User: What chemical problem does this site on D-ribose pyranase from Clostridia pose for a nanobody?

Model: Its helices and loops mix acidic, basic and hydrophobic side chains with exposed backbone, so a binder must cover the greasy parts while finding partners for the polar groups it buries. Every structure and outcome here is computed rather than measured.

User: The target sequence is: MIKKGILHPQLKHVLTSIGHQDFLAMVDSGYCVPLGVERVDLAFLPNIPTMLQVLDGVLDELAVEKIILAEEIHEHAPEFLEEVRKRFPEGFPIEFVPHVQLKELIKQSKAVVRTGDFGTHYGNMVLVAGCVY

The starting nanobody, numbered sequentially rather than by an antibody scheme, is: QVQLVETGGGSVQAGDSLTLSCAASERVDSFSIMGWYRQVPGKEREPVAALRVVRDRTNYADSVEGRFTISRDNAKNTMYLRMSSLKPEDTAVYYCAARVSSYDRPGRFYWGQGTQVTVSS

Predicted structure:
């Protein structure tokens, strides 16, 4: 048994089944998760867990080659964006797309993780699974 | 704050071997990822090798696979990069990097100061 790592059974299962270049989406507590995509519900209370807490746990176990964020994050959540950047090495690929396009990418995800995030505007993200991180 | 210190860089001839060391200020098992990056002047840092601590998995950039080996000595809080069959194209500043495990703090990356490796033809 691993002494550290994700304890949530459904999320752990998702992470062990993700293949190279699959998408994993992480969304705020109010996001309408699309039908037909596996939903992993972590939201317990507002900001428990936060988006960054979930991101940190996922990055402890999943290799990620690119992250996709909404363009609107630059104006609406710059401090949150900076915290996201600190989780990745310098020069890490970050793709910004309009929020409406991000929603289409979320529909293509292996799973959508609904976090407790409350109040972060345009902080939803798609992680692209990779090999070297 | 985490400190990483690289040693072992230097000048060698093509075909030679070198081993780089990265001494960490914390135990190796407090990190989720440890790895090596390299940077040629005017270019962005690129990943070379990584060790995912939880599963003890290693990954390598295509350009170094089969020639470079990442390893660790937990008792010494040290990670190594053994570089063999060195080529002039391997000339770069090599950086040790590590991401802390996120269980009691944010999972941020930390960097060493870098060590120069120069490979002459």
């Amino acid at each position: 048994m691993i002494k550290k790592g994700i304890l949530h059974p459904q999320l752990k299962h998702v992470l062990t089944s993700i293949g190279h270049q699959d998408f994993l989406a992480m969304v705020d507590s109010g996001y309408c998760v699309p039908l037909g995509v596996e939903r992993v519900d972590l939201a317990f209370l507002p900001n428990i867990p936060t988006m960054l807490q979930v991101l940190d746990g996922v990055l402890d176990e999943l290799a990620v080659e690119k992250i996709i964020l909404a363009e609107e994050i630059h104006e609406h959540a710059p401090e949150f964006l900076e915290e996201v950047r600190k989780r990745f090495p310098e020069g890490f690929p970050i793709e910004f797309v309009p929020h409406v396009q991000l929603k289409e990418l979320i529909k293509q995800s292996k799973a959508v993780v609904r976090t407790g995030d409350f109040g972060t505007h345009y902080g939803n993200m798609v992680l692209v699974a990779g090999c070297v991180y | 704050q985490v400190q990483l210190v690289e040693t072992g860089g230097g000048s060698v001839q093509a075909g030679d071997s070198l081993t780089l060391s990265c001494a960490a200020s914390e135990r190796v098992d407090s990190f989720s990822i440890m790895g090596w990056y390299r940077q040629v002047p005017g270019k962005e840092r690129e990943p070379v090798a990584a060790l995912r601590v939880v599963r003890d998995r290693t990954n390598y950039a295509d350009s170094v696979e089969g020639r470079f080996t990442i390893s660790r000595d937990n008792a010494k809080n040290t990670m190594y990069l053994r570089m063999s069959s060195l080529k002039p194209e391997d000339t770069a500043v090599y950086y040790c990097a590590a991401r802390v495990s996120s269980y009691d703090r944010p999972g941020r990356f930390y960097w060493g100061q870098g060590t120069q490796v120069t490979v002459s033809s």

Would p.Arg99Phe, p.Ser101Arg, p.Tyr103Gln and p.Arg108Asp, together in the nanobody's CDR3, disrupt binding?

Model: Yes, predicted binding is severely disrupted, with no reliable pose. In the parent sequence, Arg99 forms a salt bridge with target Asp60, and Arg108 with target Glu83, while Ser101 and Tyr103 only graze the surface. Losing those charge pairs may be responsible, but no mutation is tested alone.

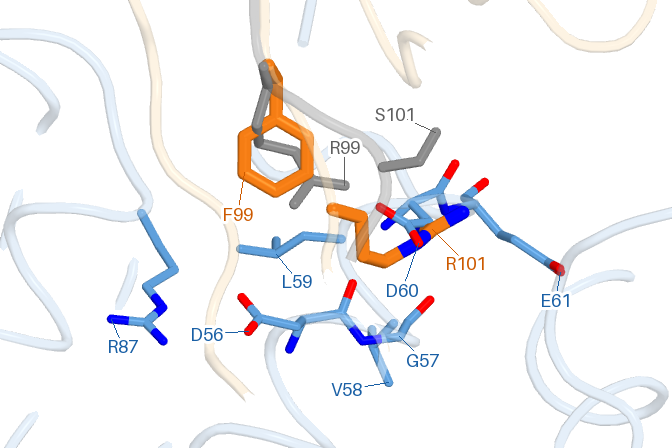
Mutations p.Arg99Phe and p.Ser101Arg are overlaid on the parent pose near target Asp56, Leu59 and Asp60, with old side chains gray, new ones orange and target residues blue. Each close-up shows one of several predicted models, with close polar atoms joined by dashes; the text follows the consensus of the predictions, so the two can differ.

User: I'm curious whether p.Pro106Tyr, also in CDR3, leaves the target bound more firmly.

Model: No, far less firmly in the prediction, which finds no dependable pose. Pro106 only brushes target Asp56 and Arg87, so contacts explain little. Its rigid ring may shape the loop, or tyrosine may be too bulky.

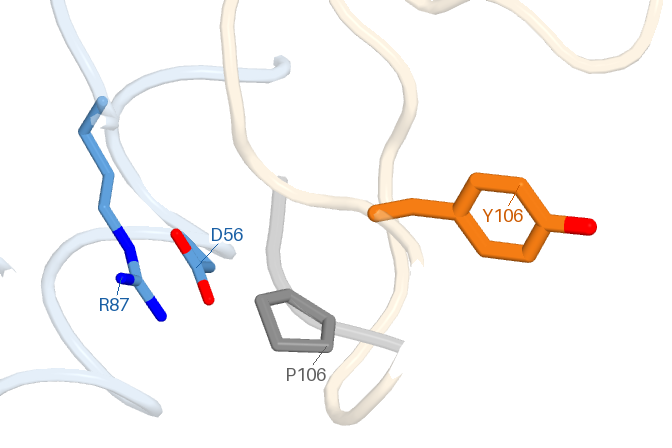
The p.Pro106Tyr site is shown with target Asp56 and Arg87.

User: Is the CDR3 variant p.Phe109Trp a stronger binder than the parent sequence, or a weaker one?

Model: A much stronger one, as modelled, and it becomes the parent sequence. Both rings rest against target Phe88 and Pro89, but a backbone hydrogen bond with target Lys86 gives way to a bond to the backbone of target Arg87. Tryptophan probably suits this spot because it combines a broad face with an NH donor.

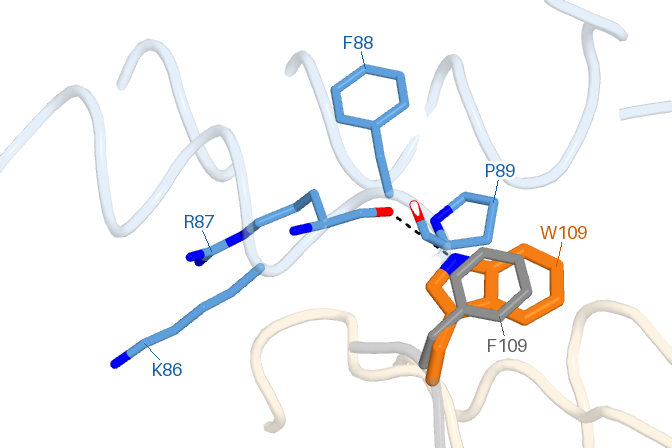
Mutation p.Phe109Trp appears beside target Lys86, Arg87, Phe88 and Pro89.

User: Would p.Arg52Pro and p.Asn59Ser in CDR2, with p.Tyr103Asp and p.Arg108Thr in CDR3, disrupt binding?

Model: Yes, drastically, and the prediction settles on no trustworthy pose. The parent's Arg52 hydrogen-bonds to the target backbone at Leu59, Leu62 and Tyr133, and its Asn59 does so at Cys131. Proline cannot donate such bonds, though any of these mutations could contribute.

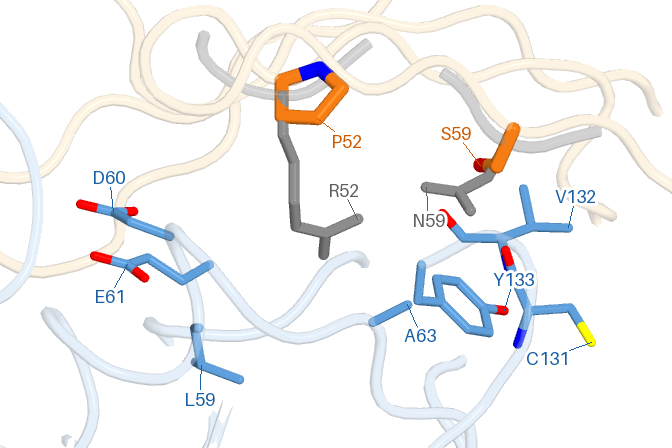
Mutations p.Arg52Pro and p.Asn59Ser are overlaid on the parent pose near target Leu59, Cys131 and Tyr133.

User: Does p.Ser30Asp in CDR1 hold the target more firmly?

Model: No, about as firmly by prediction, so the parent sequence stays. Ser30 makes a backbone hydrogen bond to target Lys4, whereas aspartate only skims that residue, suggesting the bond is dispensable.

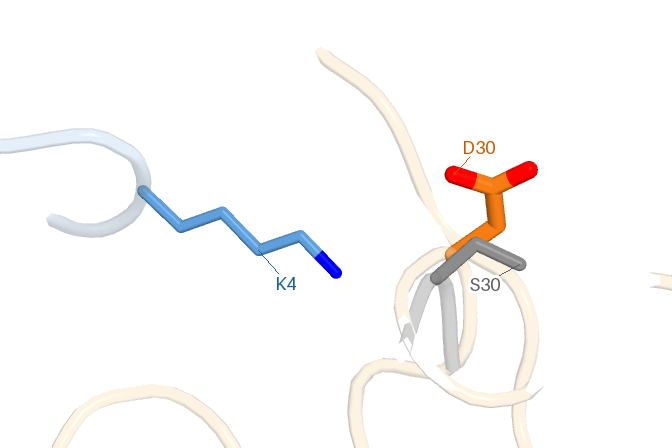
The p.Ser30Asp site is shown with target Lys4.

User: Which better describes its neighbor p.Phe31Leu, stronger or weaker?

Model: Neither; it is expected to bind equivalently and is not kept. Phe31's backbone bond to target Lys4 goes, and leucine makes no lasting contact. The aromatic ring appears to contribute little.

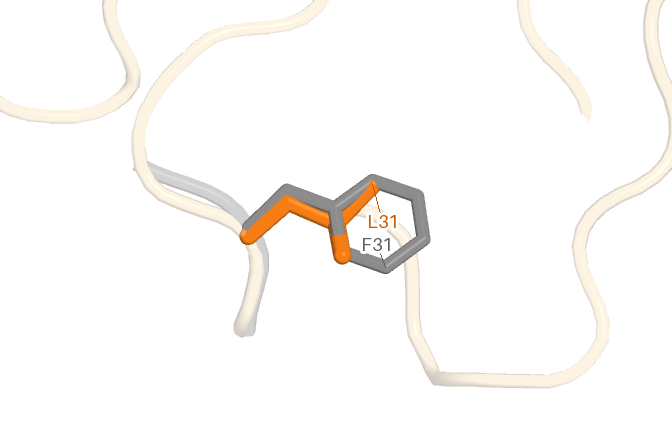
Mutation p.Phe31Leu is shown with no target residue close enough to draw.

User: Would p.Gly107Ser in CDR3 disrupt binding?

Model: Yes, computed binding falls sharply. Gly107's backbone hydrogen bond to target Asp56 disappears, as do CDR1's backbone bonds to target Lys4. Even a small side chain may disturb a turn that needs glycine's flexibility.

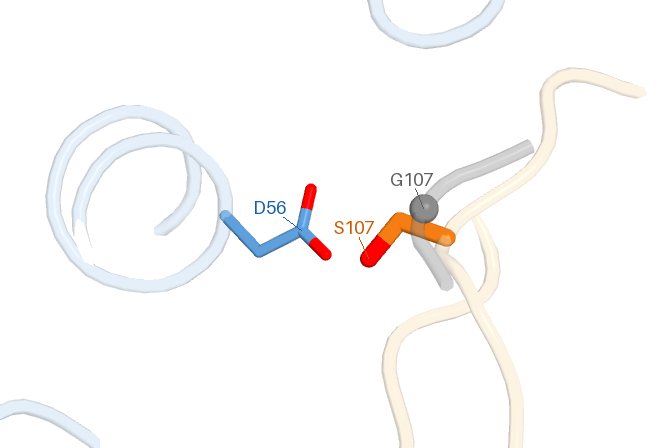
Mutation p.Gly107Ser appears beside target Asp56.

User: I'd appreciate your insight on whether p.Arg52Asn in CDR2 gives a firmer hold.

Model: No, the predicted hold is looser. Arginine bonds to the backbone of target Leu59, Leu62 and Tyr133, while asparagine hardly reaches target Asp60 and Glu61. It can donate hydrogen bonds but seems too short to deliver them.

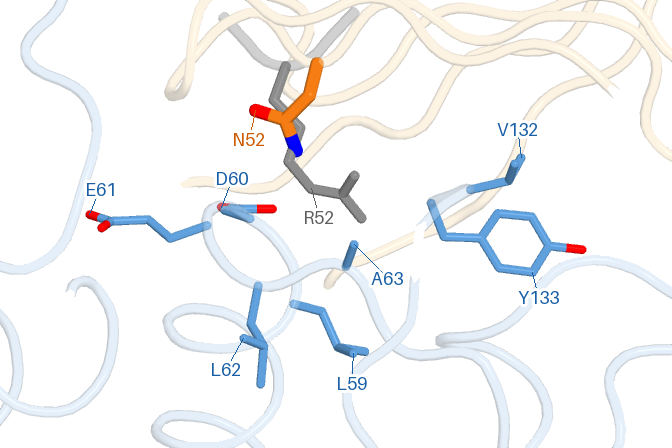
The p.Arg52Asn site is shown with target Leu59 through Ala63, Val132 and Tyr133.

User: Is p.Asn59Lys, also in CDR2, a stronger binder or a weaker one?

Model: A weaker one, as computed. Lysine still lies against target Cys131 and Val132 but loses asparagine's hydrogen bond to the Cys131 backbone. The compact amide probably matches that distance better.

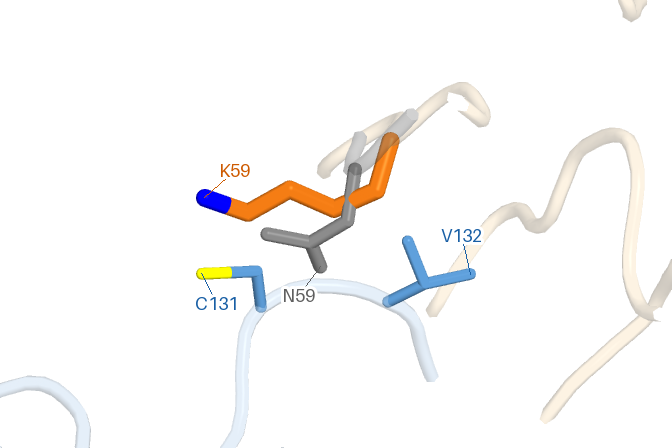
Mutation p.Asn59Lys appears beside target Cys131 and Val132.

User: Would combining p.Asp29Glu, p.Ser30Asp, p.Phe31Leu and p.Ser32Thr in CDR1 disrupt binding?

Model: No, predicted binding improves, and this becomes the parent sequence. Glu29 gains a backbone bond to target Lys4, Asp30 retains one, and Leu31 loses one. Thr32 preserves serine's hydrogen bond to target Asp60 while adding a methyl group. The mutations at 30 and 31 change little individually, so the gain may come from Glu29, Thr32 or the combination.

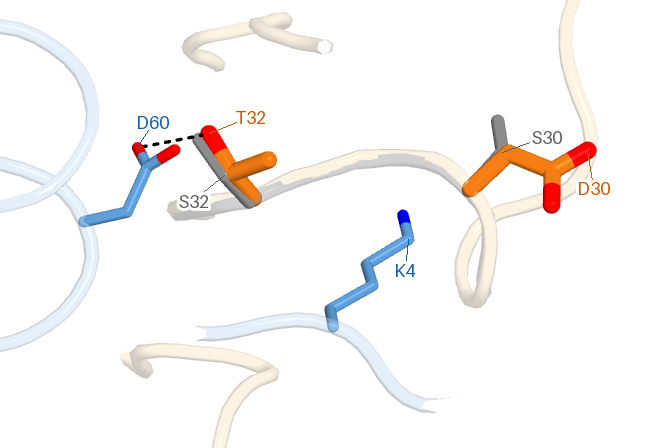
Mutations p.Ser32Thr and p.Ser30Asp are shown with target Lys4 and Asp60.

User: Does p.Arg52Val leave the target bound more firmly?

Model: No, less firmly in the model. Valine just grazes target Asp60, giving up arginine's backbone bonds and its packing against target Glu61 and Ala63. As with asparagine, insufficient reach is a likely cause.

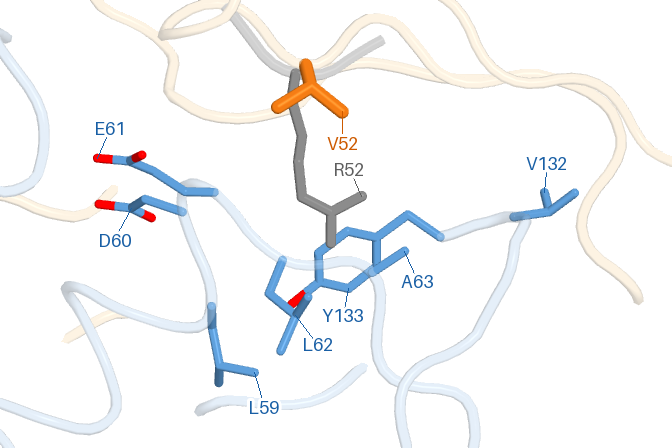
The p.Arg52Val site is shown with target Leu59 through Ala63, Val132 and Tyr133.

User: Do p.Arg52Tyr, p.Arg99Gly, p.Gly107Arg and p.Arg108Phe together make a stronger binder or a weaker one?

Model: A far weaker one by prediction, without a credible pose. This step removes the side chains behind Arg52's backbone bonds and the salt bridges to target Asp56, Asp60 and Glu83, and it adds bulk at Gly107. Their separate effects cannot be untangled.

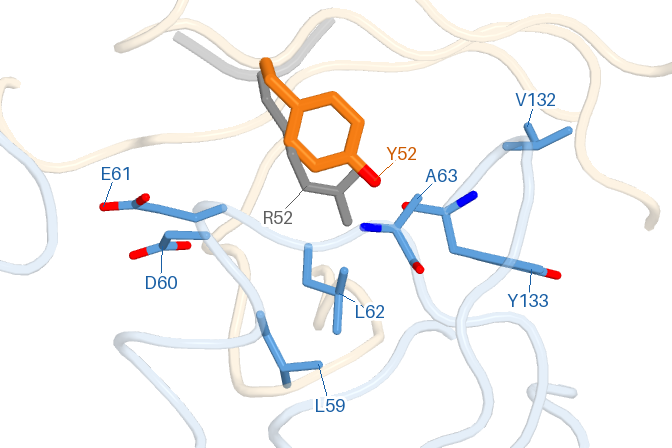
Mutation p.Arg52Tyr is overlaid on the parent pose near target Leu59, Leu62 and Tyr133.

User: Would p.Thr32Lys in CDR1 disrupt binding?

Model: Yes, modelled binding drops steeply, even though a salt bridge to target Asp60 replaces threonine's hydrogen bond. Nanobody Arg52 loses its bond to target Leu59, and nanobody Val54 leaves target Lys4 and Gly5. The long lysine may displace CDR2, costing more than the charge pair returns.

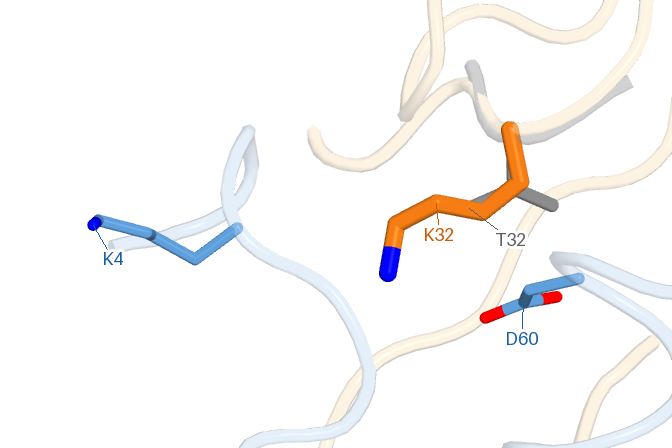
Mutation p.Thr32Lys appears beside target Lys4 and Asp60.

User: I'm curious whether p.Arg52Glu, p.Arg55Tyr, p.Pro106Phe and p.Gly107Tyr, spanning CDR2 and CDR3, tighten the hold.

Model: No, the expected hold is far looser, and no convincing pose emerges. Glutamate would put negative charge near target Asp60 and Glu61, and aromatic rings may crowd the turn at target Asp56. The change at Arg55, near target Lys12, cannot be judged amid the others.

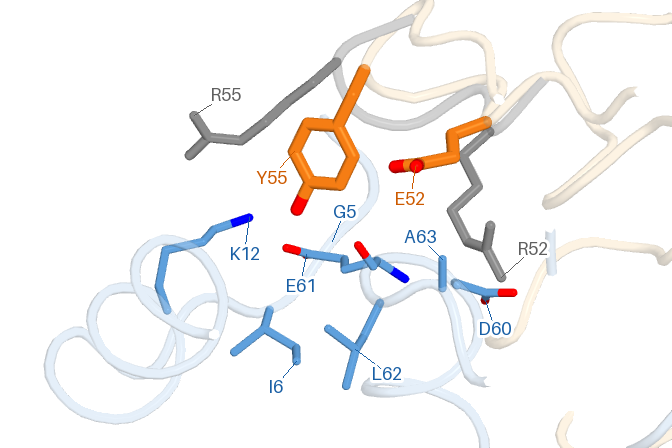
Mutations p.Arg52Glu and p.Arg55Tyr are overlaid on the parent pose near target Lys12, Asp60 and Glu61.

User: With the revised CDR1 in place, is p.Gly107Ser stronger or weaker?

Model: Much weaker again, as predicted. Serine finds the backbone of target Lys86, but the bond to target Asp56 goes, along with nanobody Arg52's bond to target Tyr133. In both backgrounds, glycine seems necessary to seat this turn.

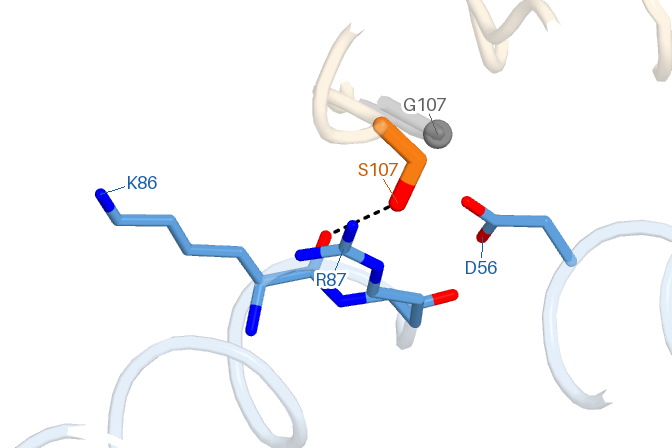
The p.Gly107Ser site is shown with target Asp56, Lys86 and Arg87.

User: Would p.Trp109Ile in CDR3 disrupt binding?

Model: Yes, heavily, in the computed result. Isoleucine still touches target Phe88 and Pro89 and adds Arg87 and Tyr133, but neither it nor nanobody Arg99 now bonds to the Arg87 backbone. Hydrophobic contact alone apparently cannot replace the indole.

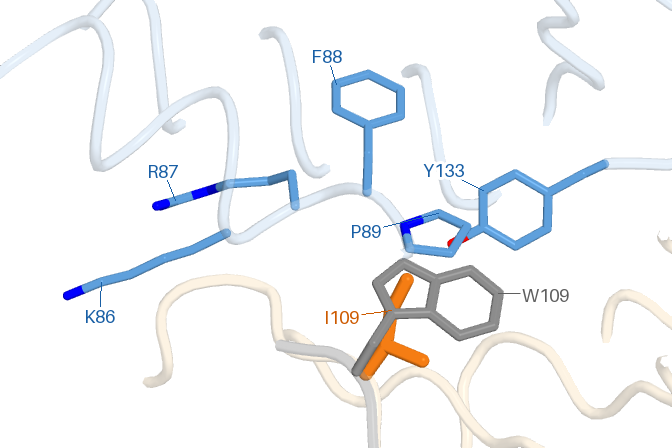
Mutation p.Trp109Ile appears among target Arg87, Phe88, Pro89 and Tyr133.

User: Do p.Thr32Ile, p.Val54Thr, p.Ser101Ile and p.Trp109Phe, across the CDRs, bind the target more firmly?

Model: No, far less firmly by prediction. Ile32 cannot hydrogen-bond to target Asp60, Thr54 loses valine's packing on target Lys4, Gly5 and Glu61, and Phe109 lacks the bond to target Arg87. Ile101 gains contact with target Lys4. The result fits the earlier preference for tryptophan without isolating it.

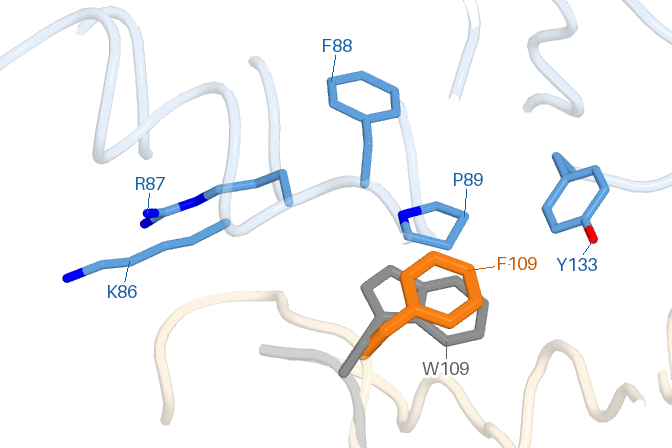
The p.Trp109Phe site is shown with target Arg87, Phe88, Pro89 and Tyr133.

User: Which better describes p.Arg55Val in CDR2, stronger or weaker?

Model: Stronger, as modelled, and it is kept. Arginine sits close to the like charge of target Lys12. Valine instead packs against target Glu61, and nanobody Arg52 gains contact with target Leu62. Relieving the repulsion probably lets CDR2 settle closer.

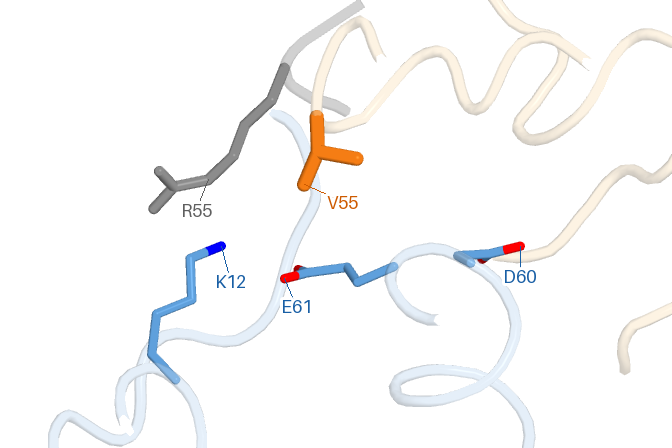
Mutation p.Arg55Val appears beside target Lys12, Asp60 and Glu61.

User: Which design is best overall?

Model: The one carrying p.Asp29Glu, p.Ser30Asp, p.Phe31Leu, p.Ser32Thr, p.Arg55Val and p.Phe109Trp. It has a confidently modelled interface and is predicted to bind far better than the starting nanobody.

Its sequence is: QVQLVETGGGSVQAGDSLTLSCAASERVEDLTIMGWYRQVPGKEREPVAALRVVVDRTNYADSVEGRFTISRDNAKNTMYLRMSSLKPEDTAVYYCAARVSSYDRPGRWYWGQGTQVTVSS

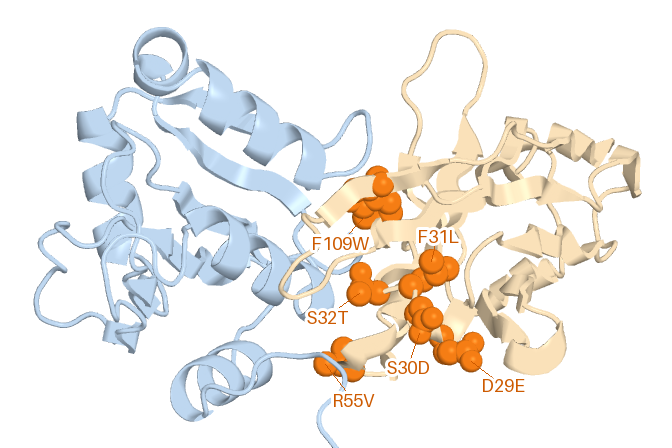
The whole final complex shows the target in pale blue, the nanobody in pale orange and side chains that differ from the start as orange spheres.

User: What does this target want from a binder?

Model: The predictions favor well-placed hydrogen bonds to its backbone: a long arginine at nanobody position 52 for target Leu59 and Leu62, asparagine at 59 for target Cys131, and tryptophan at 109, bonding to target Arg87 while covering Phe88 and Pro89. Framework Tyr37 and Trp111 add packing around target Pro89.

Around target Asp56 and Asp60, they favor a small hydroxyl side chain at nanobody position 32, glycine at 107 and the neighboring Pro106. Arg99 and Arg108 supply salt bridges, though they are only changed alongside other residues. At 55, neutral valine is preferred to arginine, while 30 and 31 tolerate the substitutions tried.

They argue against short side chains at 52, added bulk at 106 or 107, lysine at 32 or 59, and positive charge near target Lys12. A new salt bridge or extra packing is not expected to help if it costs the backbone bonds.